The starting design was a nanobody of 118 residues, modelled with all three CDR loops against a largely helical face of the ribonuclease VapC from Microbacterium.

Target sequence: MLIYVDTSAALKRVFEEDESAALMTAIDEAVLGGDRLISSHLTRVELGRGIRRRIEFESHARLTSAFEAATADIAFAPMSPSIIESARIIGPPVLRSLDAIHLAAAIAVGAGEVWTYDERLAAASEEMGIVARMPS

Starting nanobody: EVQLVESGGGLVQPGGSLRLSCAASDYLFSIFNMGWYRQAPGKGREFVAAILRSGRTKYADSVKGRFTISRDNSKNTVYLQMNSLRAEDTAVYYCAAGYSIQRGFEYWGQGTQVTVSS

Here is the predicted structure of the unmutated complex.
């Protein structure tokens, strides 16, 4: 099965939060069980900026290590013009622009599940018939 | 830039115990999957044990029940407790680290010698 992982989930792999242990266990079980993790290049941008903001001015190597850990075992799909056009109108009006891009990307790659801790993205995914998970 | 330094090796009698330690240089230690491999003279490097960043452990069949892998993220250290040692456990033991289950281990220590002999 193909699992779309958004930025809120990927960040928990680097920064310890209540759900981080459950998320890391779920990821290990999914990958070892033959599921495949995917995201969009938007996630790479969001992760890079989010990590820089949280790990003050550390060495470049440490920032790179955190980014590699957050993205480990995740494949990244291109942000095609068709994904961007779909994101312009997809989901309910309250869905924020970046989450609309995540949802459009998840649909475009044929993801069976979306793993996110953003409640609006999770709800929008369910409305589109894609199971949303917040491992806890 | 990740540096791994093993310690705790030595000479021990059969049936004895040793505890190996591997200190990592990176403060983000908790984001690594960690493992131990060993290499006896004239043989290839063989898997001994791993502990994933989730805490999940794996062991080679030859060491199950005798060896225990553990980690202390506050000290950036992974341990291998080796009990009921046998002559065939004689090898150089290597610490390993990586981020990816699919790619496996990418960083390796210099090794520490374990010799089990009367």
């Amino acid at each position: 099965m193909l699992i779309y992982v958004d930025t809120s989930a990927a960040l928990k792999r680097v920064f310890e939060e209540d759900e981080s242990a459950a998320l890391m266990t779920a990821i290990d079980e999914a990958v070892l069980g033959g599921d495949r993790l995917i995201s969009s290049h938007l996630t790479r941008v969001e992760l890079g900026r989010g990590i820089r903001r949280r790990i003050e001015f550390e060495s470049h190597a440490r920032l790179t290590s955190a980014f590699e850990a957050a993205t480990a075992d995740i494949a990244f799909a291109p942000m095609s013009p068709s994904i961007i056009e779909s994101a312009r109108i997809i989901g309910p009006p309250v869905l924020r622009s970046l989450d609309a891009i995540h949802l459009a990307a998840a649909i475009a790659v044929g993801a069976g599940e979306v793993w996110t801790y953003d409640e609006r993205l999770a709800a929008a995914s369910e409305e589109m018939g894609i199971v949303a998970r917040m491992p806890s | 830039e990740v540096q791994l330094v093993e310690s705790g090796g030595g000479l021990v009698q059969p049936g004895g115990s040793l505890r190996l330690s591997c200190a990592a240089s990176d403060y983000l230690f908790s984001i690594f999957n960690m493992g131990w491999y060993r290499q006896a003279p004239g043989k290839g490097r063989e898997f001994v044990a791993a502990i994933l960043r989730s805490g999940r452990t794996k062991y080679a069949d030859s060491v199950k029940g005798r060896f225990t892998i553990s980690r202390d993220n506050s000290k950036n250290t992974v341990y291998l407790q080796m009990n009921s040692l046998r002559a065939e456990d004689t090898a150089v033991y290597y610490c390993a680290a990586g981020y990816s289950i699919q790619r496996g281990f990418e960083y390796w220590g210099q090794g520490t010698q374990v010799t089990v002999s009367s």

Residues are numbered sequentially along each chain, not by an antibody scheme. All structures were computed, and every effect on binding was a judgment of a predicted interface, with nothing measured.

In CDR1, Tyr27, Leu28 and Ile31 lay along the target helix bearing Arg62, Ser65, Ala66 and Ala69. In CDR2, Arg53 hydrogen-bonded to the backbone of target Ala69, and Ser54 to target Asp28. From CDR3, Tyr99 bonded to target Ser65, Ile101 rested against target Asp28, Val31 and Leu32, and Ser100 joined the backbone of Ile101 and Gln102 in holding target Asp73. Each step began from the working design, the best one up to that point.

## Step 1: Position 53

The variant with tryptophan in place of Arg53 was predicted to be a far weaker binder than the starting design. Arginine had lain against target Met24 and bonded to the Ala69 backbone, despite the like charge of target Arg13 nearby. The variant could not be placed reliably, which suggested that a rigid indole was a poor substitute for a slender, flexible hydrogen-bond donor.

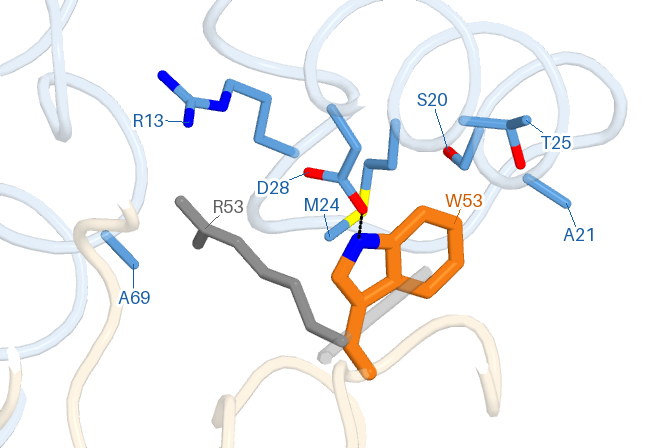
Tryptophan (orange) in place of Arg53 (gray), with target residues including Arg13, Met24 and Ala69 in blue. These views use one predicted model apiece and draw its polar contacts as dashes; some don't hold up in repeat predictions, and the text doesn't count them.

## Step 2: Positions 27, 53 and 56

With valine in place of Tyr27, tryptophan in place of Arg53 and leucine in place of Arg56, the modelled complex appeared far less stable than that of the working design. Tyr27 had leaned on target Arg62, and Arg56 on target Leu32, but no dependable arrangement emerged for their replacements. The tryptophan alone could account for the loss, so the other substitutions could not be judged.

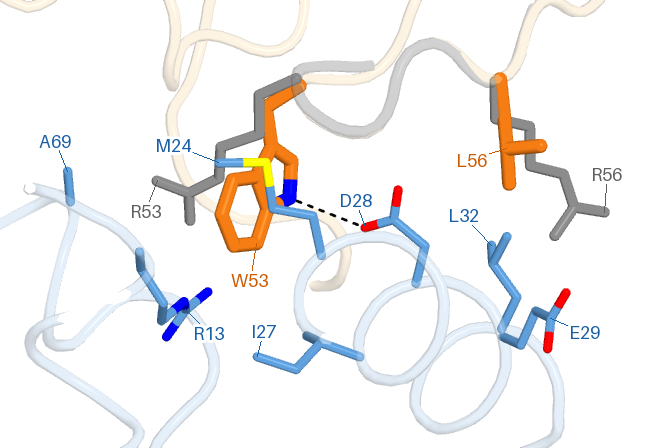
Tryptophan in place of Arg53 and leucine in place of Arg56, near target Met24, Asp28 and Leu32.

## Step 3: Position 28

Putting tyrosine in place of Leu28 was expected to leave binding about the same. Leucine had touched target Ala66, whereas the ring reached target Ile55 and Arg62, and binder Ile31 lost contact with target Ser65. The exchange seemed roughly even, and leucine stayed.

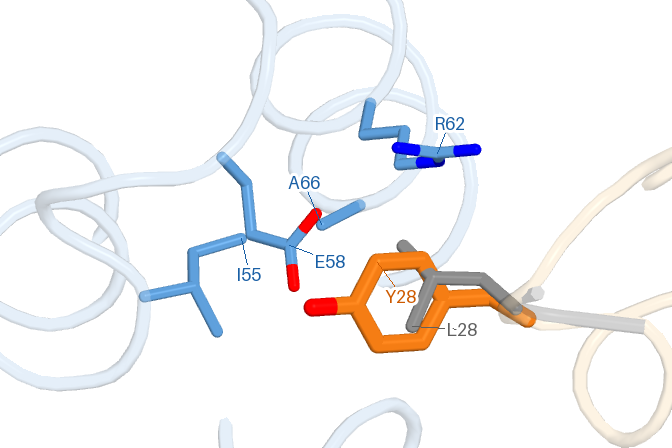
Tyrosine in place of Leu28, beside target Ile55, Arg62 and Ala66.

## Step 4: Positions 52, 99 and 101

The outcome of glycine in place of Leu52, arginine in place of Tyr99 and alanine in place of Ile101 was a large predicted loss of binding. The original side chains had together covered target Asp28, Val31, Leu32, Ser65, Glu68 and Ala69, and the variant found no trustworthy position. Removing so much nonpolar surface was a plausible cause, though no single substitution could be blamed.

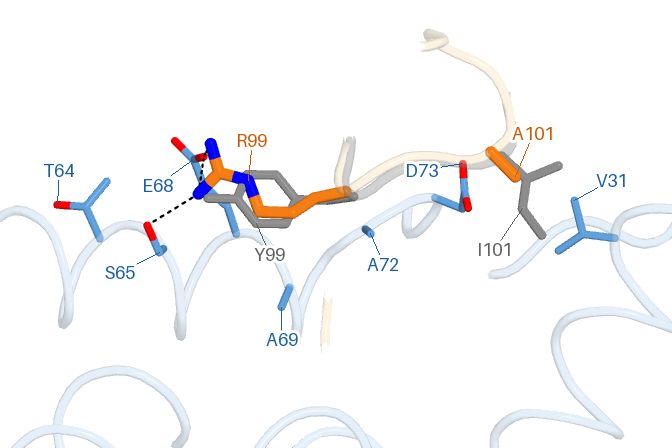
Arginine in place of Tyr99 and alanine in place of Ile101, with target Val31, Ser65, Glu68 and Asp73.

## Step 5: Position 27

The variant with glutamine in place of Tyr27 was predicted to bind much like the working design. The ring had rested on target Arg62, which glutamine only grazed, so that contact apparently contributed little. Tyrosine was retained.

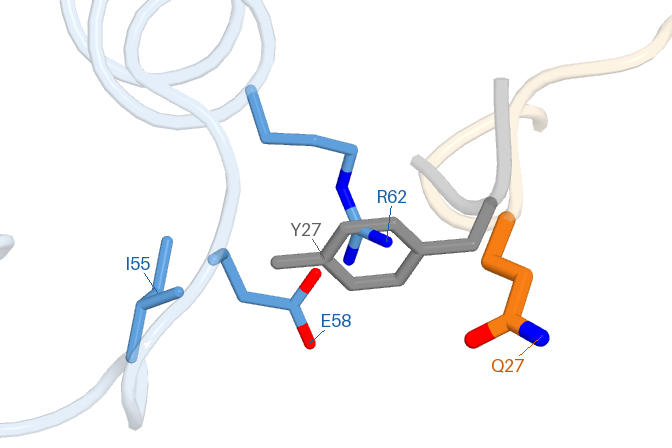
Glutamine in place of Tyr27, near target Ile55, Glu58 and Arg62.

## Step 6: Position 107

Carrying threonine in place of Tyr107, the modelled complex appeared about as stable as before. This CDR3 tyrosine had merely brushed target Glu68, and threonine made no lasting contact, while binder Ile31 slipped off target Ser65. The position seemed peripheral, and the substitution was not kept.

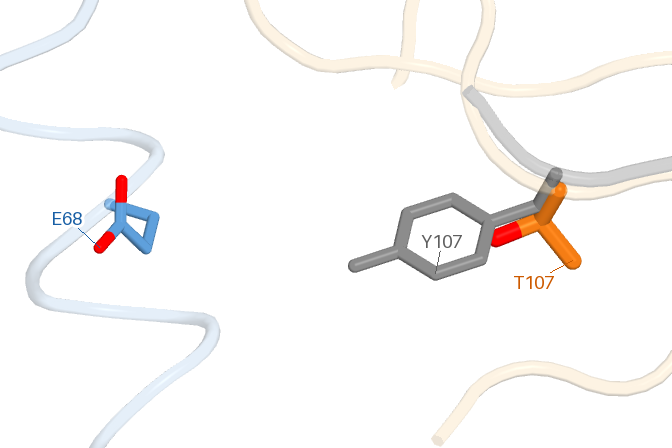
Threonine in place of Tyr107, with target Glu68.

## Step 7: Positions 30, 53 and 56

Introducing glutamine in place of Ser30, lysine in place of Arg53 and asparagine in place of Arg56 was expected to weaken binding. Lysine still touched target Met24 and held a positive charge near target Arg13, but lacked arginine's contacts with target Ala69. Asn56 let go of target Leu32, Gln30 traded a faint contact with target Glu16 for one with Val14, and binder Ile31 left target Ser65. Keeping the repulsion without the backbone hydrogen bond may have been costly, although this was not isolated.

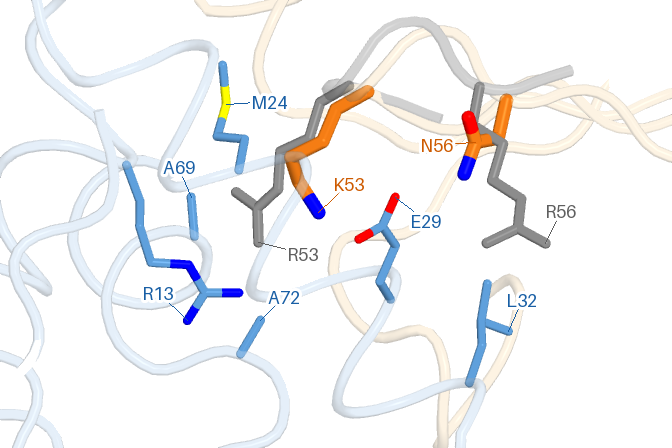
Lysine in place of Arg53 and asparagine in place of Arg56, among target Arg13, Met24, Leu32 and Ala69.

## Step 8: Position 28

The result of proline in place of Leu28 was a predicted gain in binding, and this became the working design. Proline gave up leucine's contact with target Ala66 and made no persistent one of its own, while neighbouring Tyr27 gained a contact with target Ala61. Proline's own contacts did not explain the gain; its restricted backbone may have changed how CDR1 sat.

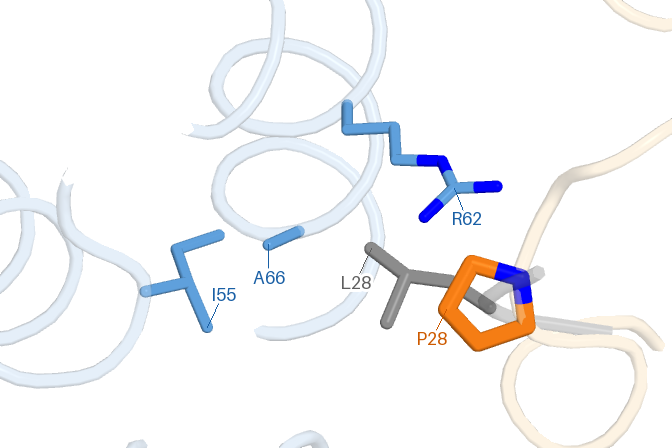
Proline in place of Leu28, near target Ile55, Arg62 and Ala66.

## Step 9: Position 26

The variant with tyrosine in place of Asp26 was about level with the working design in computed binding. A hydrogen bond from this residue's backbone to target Arg62 disappeared, and the ring found no regular partner. The bond thus seemed dispensable, but aspartate remained.

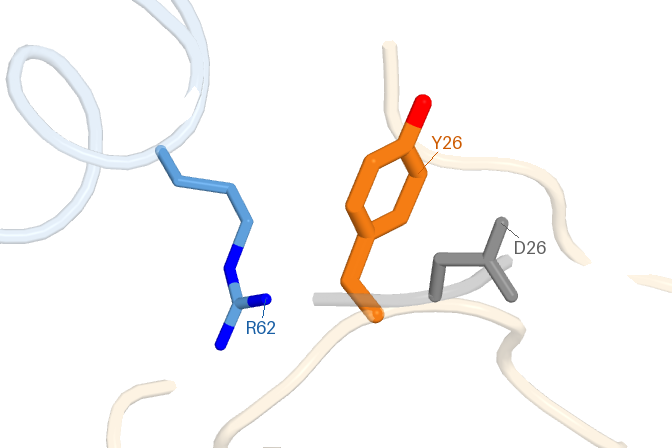
Tyrosine in place of Asp26, with target Arg62.

## Step 10: Position 99

With phenylalanine in place of Tyr99, the predicted complex appeared as stable as that of the working design. The ring still covered target Ser65, Glu68 and Ala69. The hydrogen bond to Ser65 went with the hydroxyl, but binder Tyr27 formed one instead. Either the ring mattered most or the new bond compensated, and Tyr99 was kept.

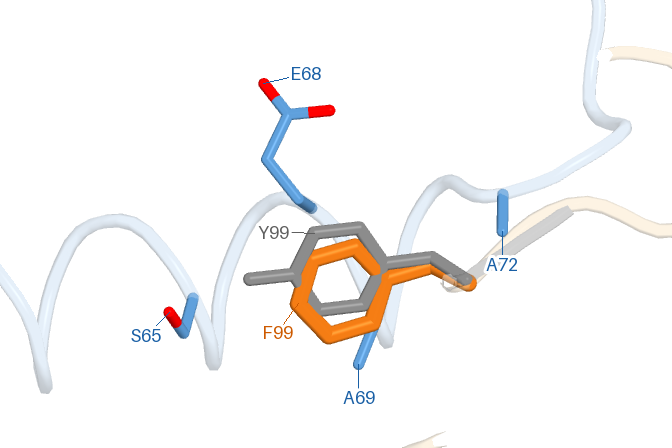
Phenylalanine in place of Tyr99, beside target Ser65, Glu68 and Ala69.

## Step 11: Positions 26, 54 and 100

Adding glutamate in place of Asp26 and tyrosines in place of Ser54 and Ser100 was expected to make binding far weaker. The original residues had hydrogen-bonded to target Arg62, Asp28 and Asp73, respectively, and the variant yielded no credible complex. Large rings probably fitted poorly where small serines had approached the carboxylates, though the individual effects were unresolved.

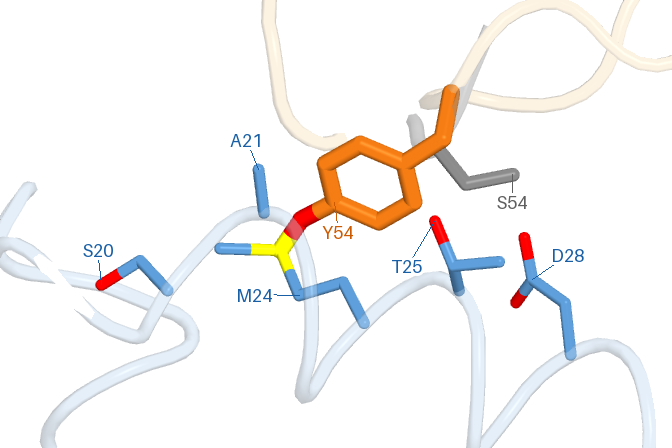
Tyrosine in place of Ser54, near target Met24, Thr25 and Asp28.

## Step 12: Positions 52, 54 and 102

The outcome of tryptophan in place of Leu52, valine in place of Ser54 and leucine in place of Gln102 was a large computed loss of binding. Position 52 shifted from target Asp28 to Leu32. Valine touched target Thr25 and Asp28 but lost serine's hydrogen bond and its contact with target Met24. Leu102 preserved glutamine's contacts with target Val31 and Asp73 and added Arg36.

Binder Arg53 gained a salt bridge to target Asp28, yet CDR1 lost contacts with target Ala61, Ser65 and Ala69. Those losses and the missing serine bond presumably outweighed the additions.

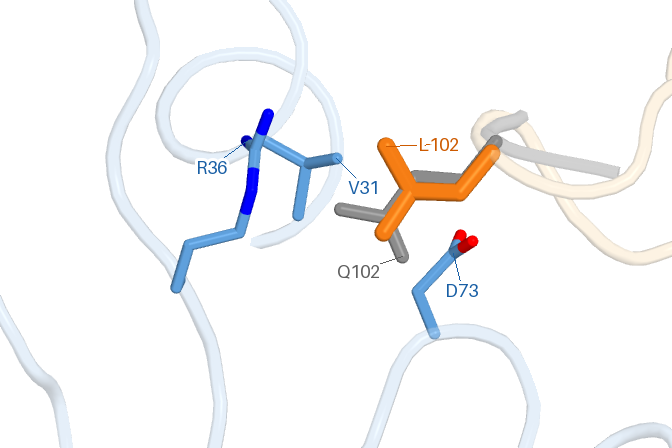
Leucine in place of Gln102, with target Val31, Arg36 and Asp73.

## Step 13: Position 31

The variant with tyrosine in place of Ile31 was predicted to be a stronger binder, and Tyr31 joined Pro28 in the working design. Tyrosine kept isoleucine's contacts with target Ser65 and Ala69 and extended to Val14 and Ala66. Small helical side chains leave room for a broad ring, which probably covered this mostly nonpolar patch more fully.

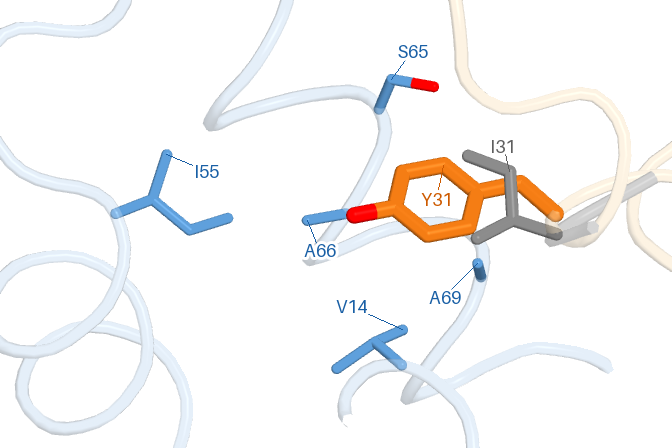
Tyrosine in place of Ile31, among target Val14, Ser65, Ala66 and Ala69.

## Step 14: Positions 30, 31 and 100

Carrying leucine in place of Ser30, isoleucine in place of Tyr31 and asparagine in place of Ser100, the modelled complex appeared far less stable. Isoleucine surrendered the contacts with target Val14 and Ala66, and position 30 still only skimmed the surface. Asn100 touched target Ala72 and Asp73 but bonded to the Asp73 backbone, replacing serine's bond, and binder Gln102 no longer packed against that aspartate. Undoing the previous gain likely explained part of the loss, and the disturbance around Asp73 may have added to it.

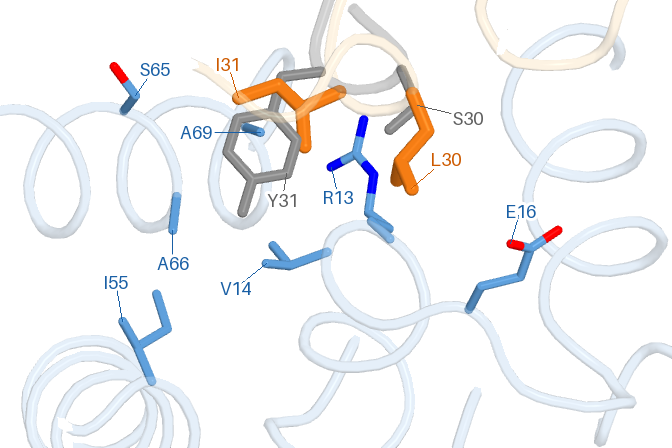
Isoleucine in place of Tyr31 and leucine in place of Ser30, near target Val14, Glu16, Ala66 and Ala69.

## Step 15: Positions 28, 29 and 56

Introducing phenylalanine in place of Pro28, leucine in place of Phe29 and isoleucine in place of Arg56 was expected to tighten binding, and all three were kept. Phe28 lay against target Arg62, as proline by then also had, and position 29 made no sustained target contact in either form. Where Arg56 had rested on target Leu32, isoleucine lightly touched Asp28, Glu29 and Leu32, while binder Ser54 gained a contact with target Thr25. These modest shifts neither clearly explained the gain nor singled out one substitution.

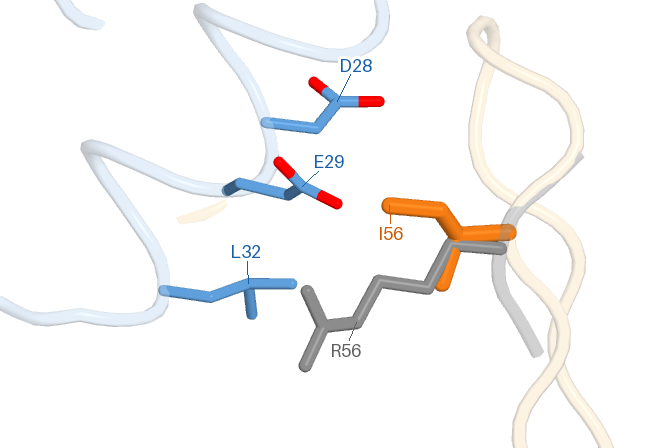
Isoleucine in place of Arg56, beside target Asp28, Glu29 and Leu32.

## The resulting design

The best design came from step 15 and was predicted to bind far better than the start, with a confidently modelled interface. It differed from the starting nanobody by Phe28, Leu29, Tyr31 and Ile56.

Final nanobody: EVQLVESGGGLVQPGGSLRLSCAASDYFLSYFNMGWYRQAPGKGREFVAAILRSGITKYADSVKGRFTISRDNSKNTVYLQMNSLRAEDTAVYYCAAGYSIQRGFEYWGQGTQVTVSS

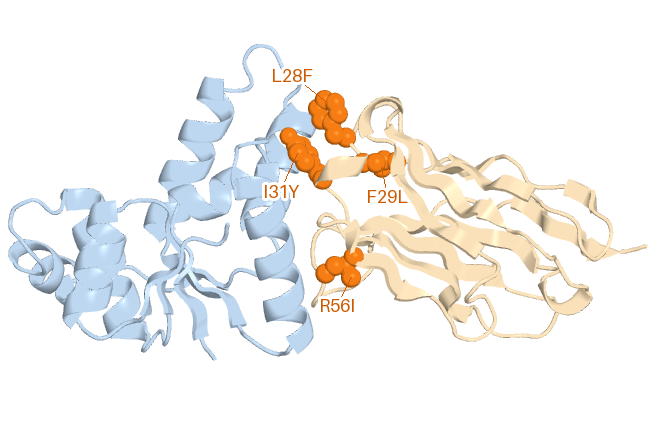
The whole final complex, with the target pale blue, the binder pale orange and the side chains that differ from the start as orange spheres.

## What the target asked of a binder

The predictions favored aromatic rings against the target helix around Ser65 and Ala69: tyrosine at binder position 31, and tyrosine or phenylalanine at 99. They favored arginine at 53, reaching the backbone of target Ala69. The best design also kept small hydrogen-bonding serines at 54 and 100, facing target Asp28 and Asp73, aliphatic side chains at 52 and 101, and the CDR3 backbone bonds to Asp73, although those positions were changed only in combination.

Binder positions 26, 27 and 107 tolerated the single substitutions tried. At 28, proline improved on leucine, and phenylalanine did better still when accompanied by Leu29 and Ile56. The predictions argued against tryptophan at 53, and against combinations that put lysine there, enlarged the serines at 54 or 100, or stripped nonpolar bulk from 52, 99 and 101.